Design review of a minibinder against a c-type cytochrome from Rhodobacterales

Target sequence: MPRLTRASALIGLITMATAALAHQNVQNPAVQARMDNMTAMARQMEVIGTMARGETAFDAEAANAALDRISSQANRIVDLFEAPETDPQSEARAGIWENFGNFSNRAMELELLAAELAGTVEDRATLVAALRRVGASCSGCHEDYRINRD

Starting binder sequence: DFLDEDFADIDWFDEEVNREFFKEYLENVNDPDAREEARRVFKALFPDDDDPDAFDRALEEYLAEQ

Here is the predicted structure of the unmutated complex.
Amino acid sequence: MPRLTRASALIGLITMATAALAHQNVQNPAVQARMDNMTAMARQMEVIGTMARGETAFDAEAANAALDRISSQANRIVDLFEAPETDPQSEARAGIWENFGNFSNRAMELELLAAELAGTVEDRATLVAALRRVGASCSGCHEDYRINRD
Amino acid sequence: DFLDEDFADIDWFDEEVNREFFKEYLENVNDPDAREEARRVFKALFPDDDDPDAFDRALEEYLAEQ
């Protein structure tokens, strides 16, 4: 029993490191730029998410700055995806370009939402409200336009 | 051009996900300020719930599990 628990923890750690290395093999610079922008937004979501979970100290100024950065990065999405560039490592569905008007509207909605929420975080409740609204925009777009990996 | 992102992949439309997240705010509910914060967080997580007793029921369920 204890040995199986230790082996499971080690396997989990190795799996995480392998996944990070796989994304380093992107060859198309346009696809790399999209991934860098999504990574930058994910890091800002982590800033507000870890505050909301109590993993880092609450800081209203830092949370509002993270929302502003998410808005700026969302502003770049339409331009980054305009050309239907491909790469074997890309997770983008072809539906993005079949429905680019809808895709572009989703990106613009995220930009405007994050800009609206920047400056509104005053306590943990307003932080959680912002996290929920921005996060729902992220997951909704991903459900329609990102390859499903479970 | 998408990556797995822990907070960007949370399904905030899933009521059970929000319920589990909410429990983190109930650890100090004997403190009146903490209870009021939890009430505001509940409203933030369940903004469409118009039942005036919903927070109190969620608190009772949490306490019964302890």

Nothing was measured in a lab, so every structure and outcome here is a computed prediction.

Binding to the target with the binder mutations aspartate 9 to glutamate and asparagine 18 to aspartate was predicted to be severely impaired. Asp9 had formed a salt bridge with target Arg146, and Asn18, in the first helix, had grazed target Arg132. The mutant could not be placed reliably, and neither mutation could be blamed alone.

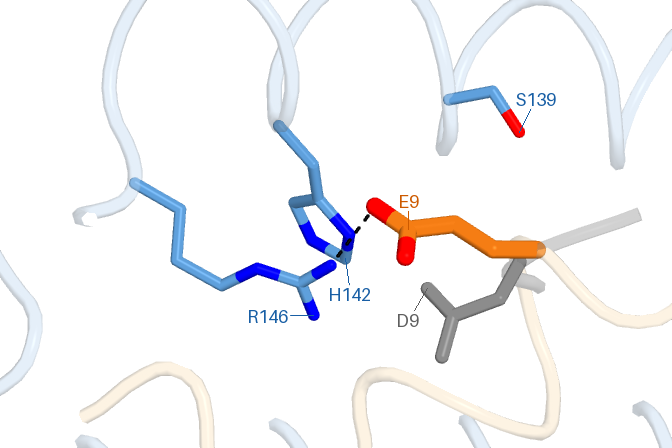
Aspartate 9 to glutamate, with the old side chain gray, the new one orange, and target Ser139, His142 and Arg146 blue. Here and below, any dashes link polar atoms that lie close in one sampled model; a bond that most other predictions lack is treated as absent in the text.

Predicted affinity for the asparagine 18 to glutamate mutant fell sharply, again without a trustworthy pose. An acid near target Arg132 might have seemed a natural fit, and the faint original contact did not explain the loss.

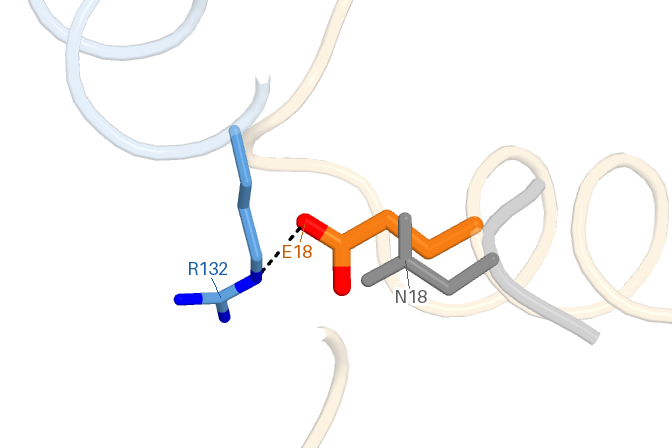
Asparagine 18 to glutamate, beside target Arg132.

Once glutamate 15 was changed to proline, the binder was expected to grip about as tightly as the parent sequence, which was retained. Neither residue made a lasting target contact from this first-helix position.

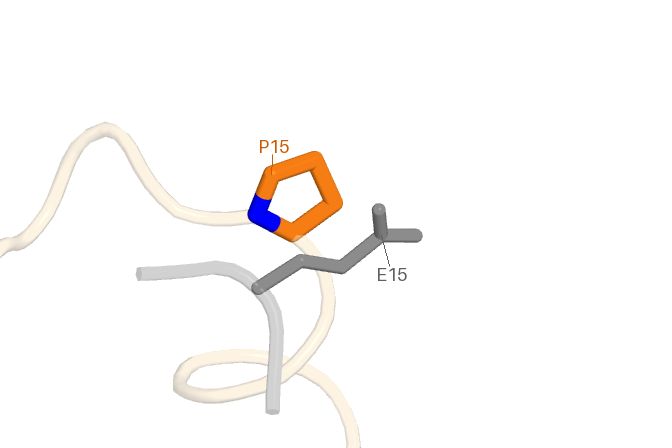
Glutamate 15 to proline, with no target residue near enough to draw.

Binding with phenylalanine 2 to valine and phenylalanine 13 to asparagine was predicted to improve, and both loop mutations entered the parent sequence. Val2 gave up broad packing against target residues including Met38, Phe81 and Tyr145. Asn13 still lay against target Ala136 and added a hydrogen bond to its backbone, which a phenyl ring cannot make. The binder shifted, its Glu37 gaining a salt bridge with target Arg124 and its Ala44 backbone a hydrogen bond to target Arg132. These gains may have outweighed the lost packing.

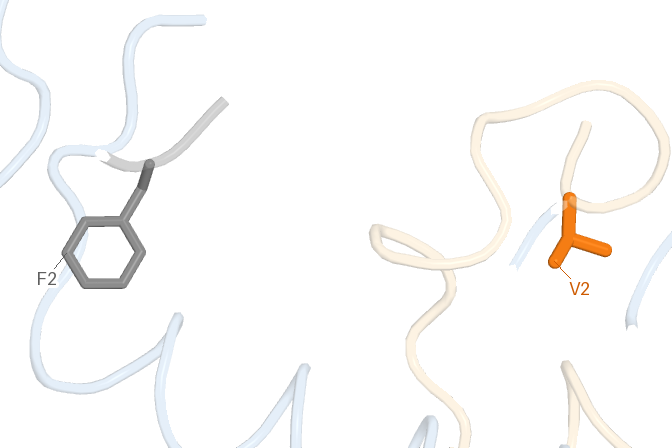
Phenylalanine 2 to valine, with the old binder laid onto the new pose and no target residue in range.

Predicted affinity for the mutant with aspartate 4 to threonine and aspartate 11 to threonine dropped steeply. In the binder's loop, Asp4 had sat near the like charge of target Glu55, and Asp11 had brushed target Ser139. Neither contact accounted for the drop, and no dependable pose emerged.

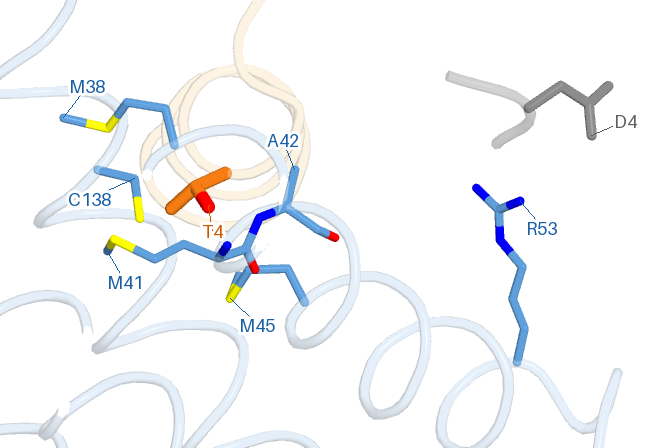
Aspartate 4 to threonine, laid onto the earlier pose, with target Met38, Ala42, Met45 and Arg53.

Once valine 41 to leucine and alanine 44 to valine were introduced in the second helix, the modelled grip roughly matched that of the parent sequence, and neither was kept. Leu41 held target Val128 but lost Ala125, which binder Val44 picked up. As the pose moved, binder Asn18 gained a hydrogen bond to target Arg132 while binder Asn13 lost its bond to target Ala136, suggesting an even trade.

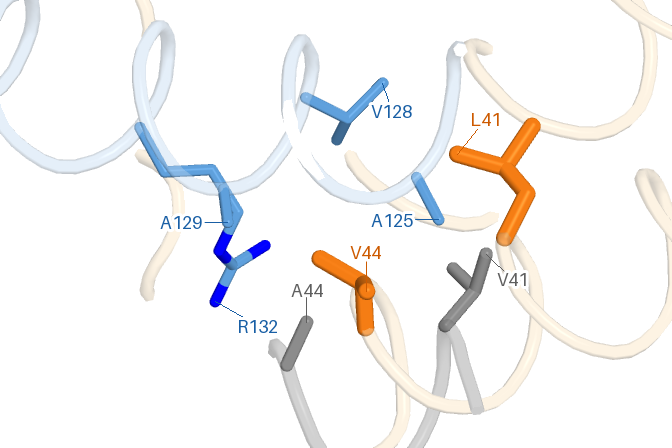
Valine 41 to leucine and alanine 44 to valine, with target Ala125, Val128, Ala129 and Arg132.

Binding with alanine 8 to valine and tryptophan 12 to methionine was computed to be much weaker. Val8 packed against target Ala42, Met45, Cys138 and His142, a surface alanine had at most skimmed. Met12, however, lost the ring's contacts with target Leu131 and Ala136, and the hydrogen bond from binder Asn13 disappeared. A flexible chain may have replaced the flat ring poorly, or valine may have displaced the loop.

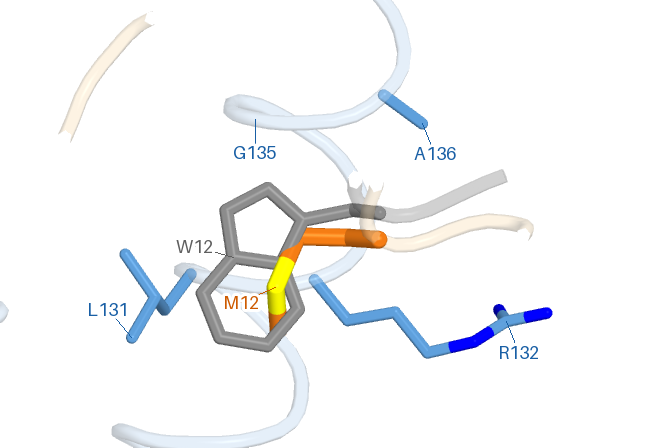
Tryptophan 12 to methionine, against target Leu131, Arg132, Gly135 and Ala136.

Predicted affinity for the mutant combining tryptophan 12 to phenylalanine, glutamate 24 to leucine and leucine 63 to arginine went up, and all three were carried forward. Phe12 covered target Leu131, Arg132, Gly135 and Ala136 as tryptophan had, so a smaller ring appeared sufficient over the flat spot left by glycine. Leu24, in the first helix, gave up a salt bridge with target Arg53 but still packed against it, plausibly using the arginine's hydrocarbon stem. Arg63, in the third helix, had no stable target contact. The gain could not be assigned to one mutation.

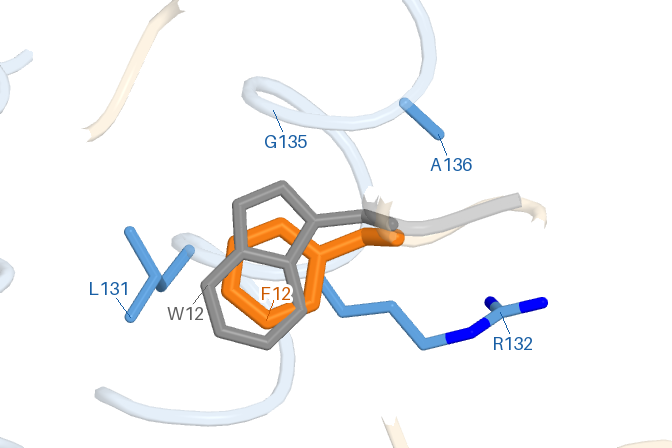
Tryptophan 12 to phenylalanine, against target Leu131, Arg132, Gly135 and Ala136.

Once valine 2 was changed back to phenylalanine, the binder was expected to hold about as firmly as the parent sequence, so Val2 stayed. The ring reached target Met38 and Glu91 to no clear benefit. This suggested that the earlier gain had owed more to Asn13 than to Val2.

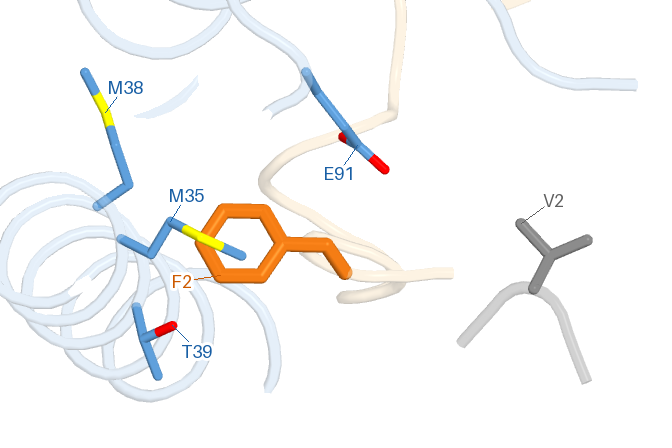
Valine 2 to phenylalanine, with the old binder laid onto the new pose, near target Met38 and Glu91.

Binding with valine 41 to alanine was predicted to be impaired. Ala41 still met target Ala125 but no longer reached Val128, and binder Ala44 also came away from that target valine as the pose shifted. The helix probably needed more nonpolar bulk to cover this patch.

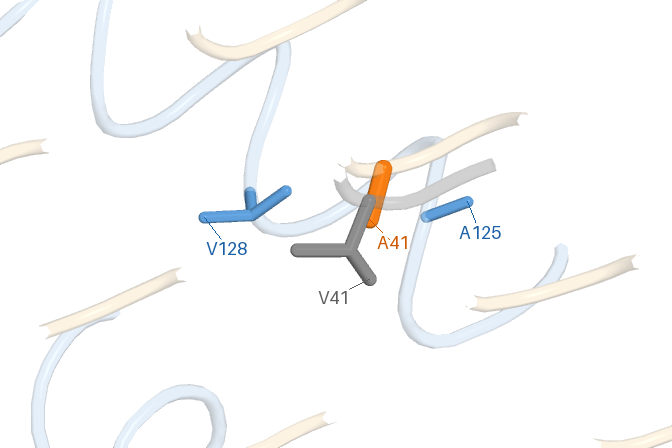
Valine 41 to alanine, facing target Ala125 and Val128.

Predicted affinity for the loop mutant with leucine 3 to phenylalanine, alanine 8 to proline and isoleucine 10 to leucine went down. Phe3 found new packing against target Phe81, Ala92 and Arg146. However, Pro8 lost target Cys138, Leu10 lost light contact with target Gly135 and Ser139, and binder Phe7 left target Arg53. Contacts near the chain's end apparently did not repay losses further along the loop.

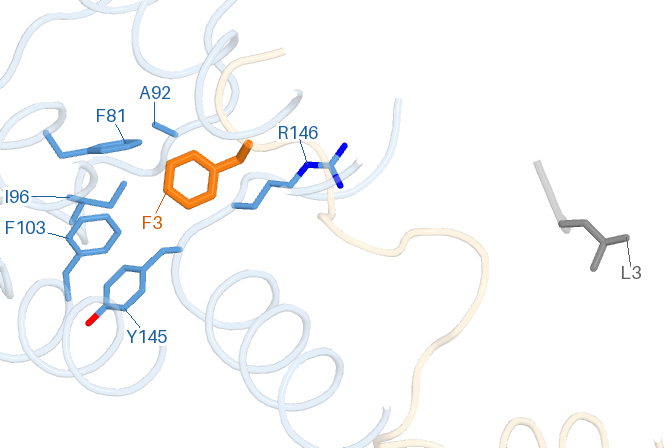
Leucine 3 to phenylalanine, with the old binder laid onto the new pose, near target Phe81, Ala92 and Arg146.

Once aspartate 4 to asparagine and aspartate 9 to tyrosine were made, the modelled grip was looser than that of the parent sequence. Asn4 lost only a glancing contact with target Glu46. Tyr9 rested against target Arg146 but, being uncharged, could not keep the salt bridge, which seemed the likelier cost.

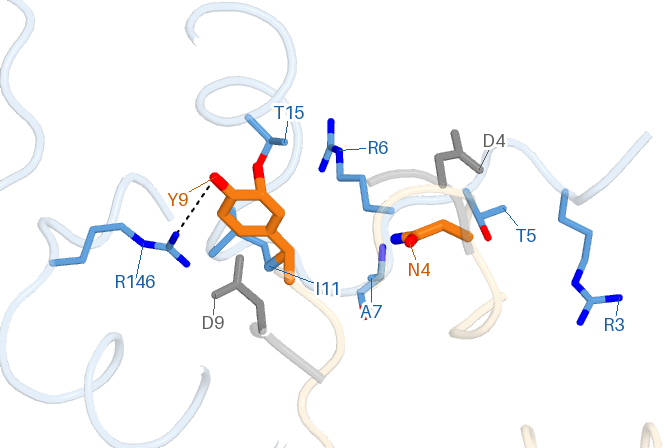
Aspartate 4 to asparagine and aspartate 9 to tyrosine, with target residues including Arg3, Arg6 and Arg146.

Binding with proline 47 to valine was predicted to weaken. Both residues lay against target Arg132, so the contacts offered no explanation. Proline's restricted backbone may have helped shape the loop after the second helix.

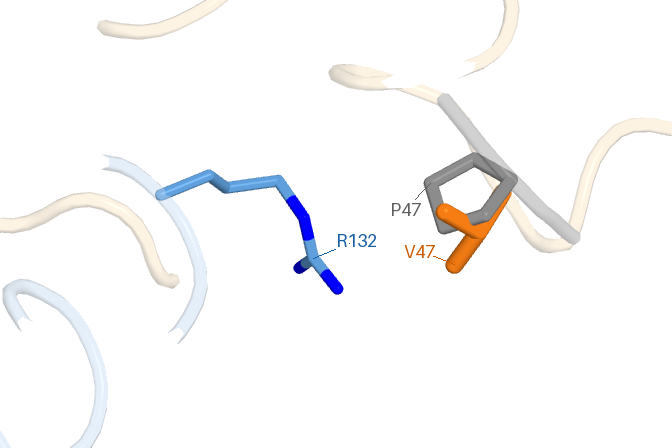
Proline 47 to valine, beside target Arg132.

Predicted affinity for the mutant with leucine 3 to phenylalanine, alanine 8 to isoleucine and aspartate 11 to glutamate fell far. Phe3 and Glu11 made no lasting contacts, while Ile8 sat on target Met45 instead of Cys138, and binder Phe12 lost target Gly135. Every larger residue at position 8 had accompanied a loss, hinting at limited room, although none was tested alone.

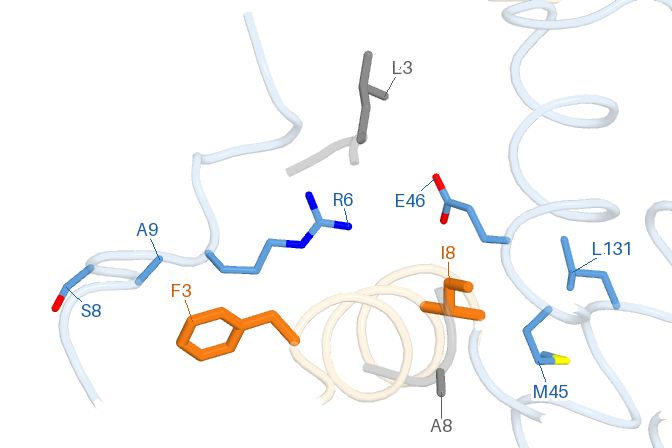
Alanine 8 to isoleucine and leucine 3 to phenylalanine, with the old binder laid onto the new pose, near target Met45, Glu46 and Leu131.

Once aspartate 4 was changed to lysine, the expected grip was about that of the parent sequence. Only a marginal contact with target Glu46 vanished, so charge here seemed unimportant, which pointed further to Tyr9 in the earlier pair. Asp4 was retained.

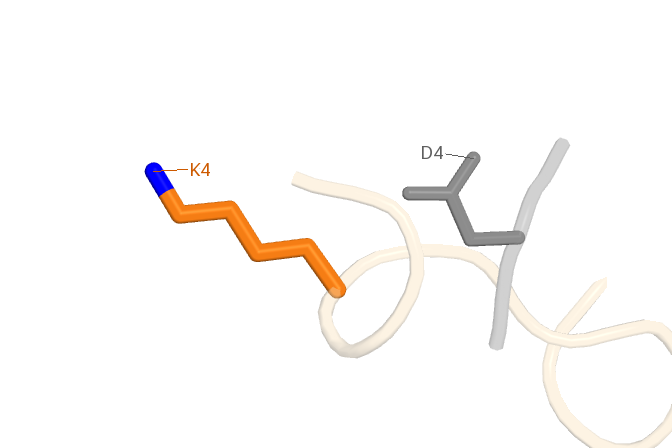
Aspartate 4 to lysine, with the old binder laid onto the new pose and no target residue in range.

Binding with aspartate 11 to asparagine was predicted to be preserved, and the mutation was not adopted. The similarly shaped amide brushed target Ser139 as the acid had, suggesting that this charge was also dispensable.

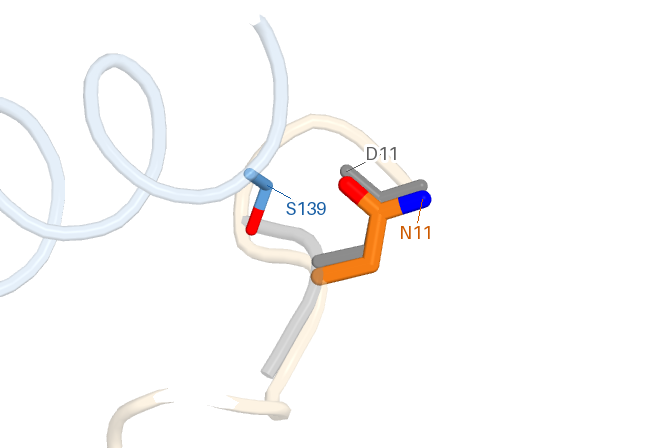
Aspartate 11 to asparagine, beside target Ser139.

Predicted affinity for the mutant with aspartate 9 to proline and phenylalanine 21 to leucine declined. Pro9 lost the salt bridge with target Arg146. Leu21, in the first helix, only skimmed target Ala52, Arg53, Val128 and Leu131, where the larger ring had packed, and binder Phe7 lost target Gly49 and Arg53. Either the missing charge or the poorer filling could have been responsible.

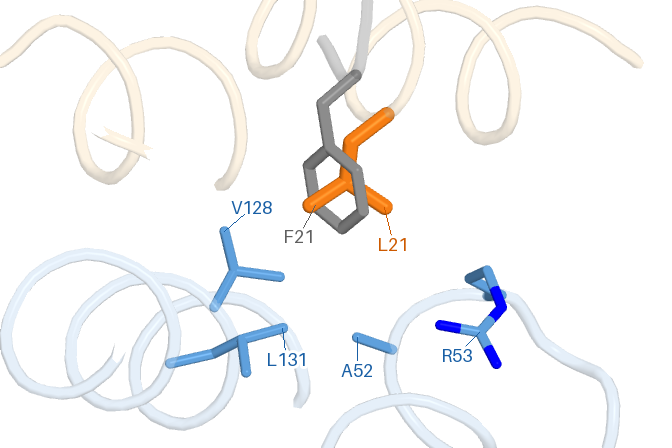
Phenylalanine 21 to leucine, among target Ala52, Arg53, Val128 and Leu131.

Once aspartate 9 to glutamine and alanine 44 to tryptophan were made, the binder was expected to grip far more loosely than the parent sequence, and no reliable pose was found. Glutamine removed the charge that had paired with target Arg146. Tryptophan may also have been too large where Ala44 had fitted against target Val128 and Ala129.

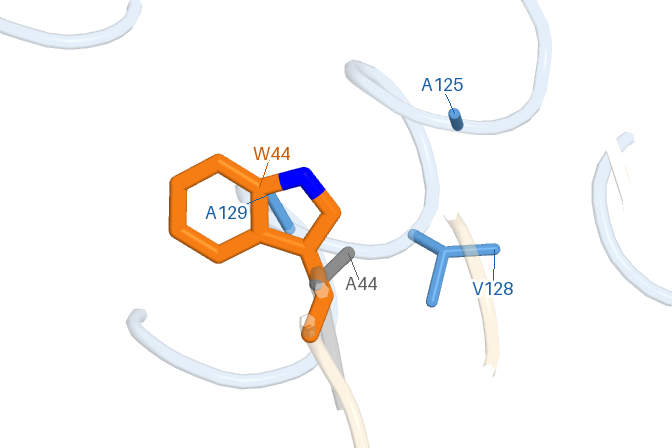
Alanine 44 to tryptophan, facing target Ala125, Val128 and Ala129.

Binding with arginine 40 to glutamate was predicted to improve, and the mutation was kept. Arg40, in the second helix, had packed against target Ala125, which Glu40 scarcely reached. In the shifted pose, the binder's Phe12 backbone hydrogen bonded to target Arg132, and binder Asn28 to the backbone of target Arg53. Binder Tyr25 exchanged a hydrogen bond to target Ala52 for packing against target Arg53, and both it and Phe21 left target Val128. An acid may have suited this arginine-rich face better, though Glu40 formed no salt bridge itself.

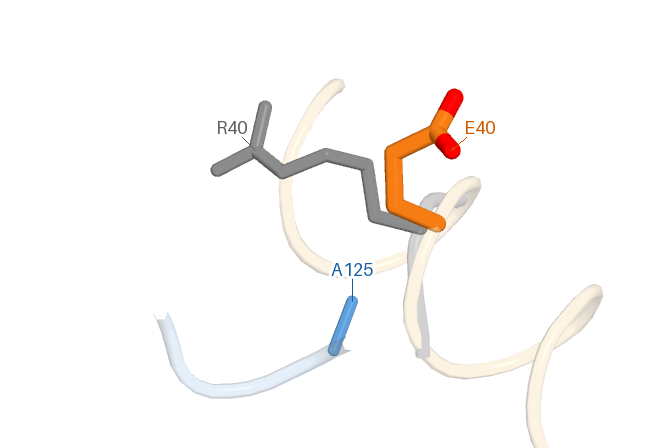
Arginine 40 to glutamate, with the old binder laid onto the new pose, beside target Ala125.

That mutant was the best design overall, with a confidently modelled interface and far better predicted binding than the start. It carried Val2, Phe12, Asn13, Leu24, Glu40 and Arg63.

Final binder sequence: DVLDEDFADIDFNDEEVNREFFKLYLENVNDPDAREEAREVFKALFPDDDDPDAFDRALEEYRAEQ

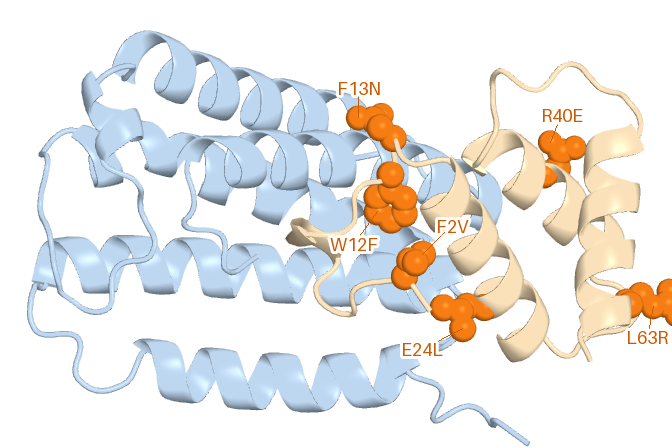
The final complex, with the target pale blue, the binder pale orange and side chains that differ from the start as orange spheres.

The predictions favored a binder loop with aromatic rings at positions 7 and 12, the first lying along target Met45 to Arg53 and the second over target Leu131, Arg132 and Gly135. They also favored a small Ala8 against target Cys138, an acidic Asp9 paired with target Arg146, and a polar Asn13. In the first helix, they favored aromatic Phe21 and nonpolar Leu24 around target Arg53, supported by Tyr25 and Asn28. These preferences rested on combined mutations, or on contacts alone for Phe7, Tyr25 and Asn28.

Single mutations gave firmer support for valine over alanine at position 41, covering target Val128, for proline at 47, and for glutamate over arginine at 40. Binder Ala44 and Leu45 completed the nonpolar patch, and Glu37 paired with target Arg124. Binder positions 2, 4, 11 and 15 each tolerated the one mutation tested there alone. The predictions argued against an acid at 18 and, less directly, against replacing Asp9, enlarging Ala8, removing the ring at 12 or 21, or placing a very bulky residue at 44.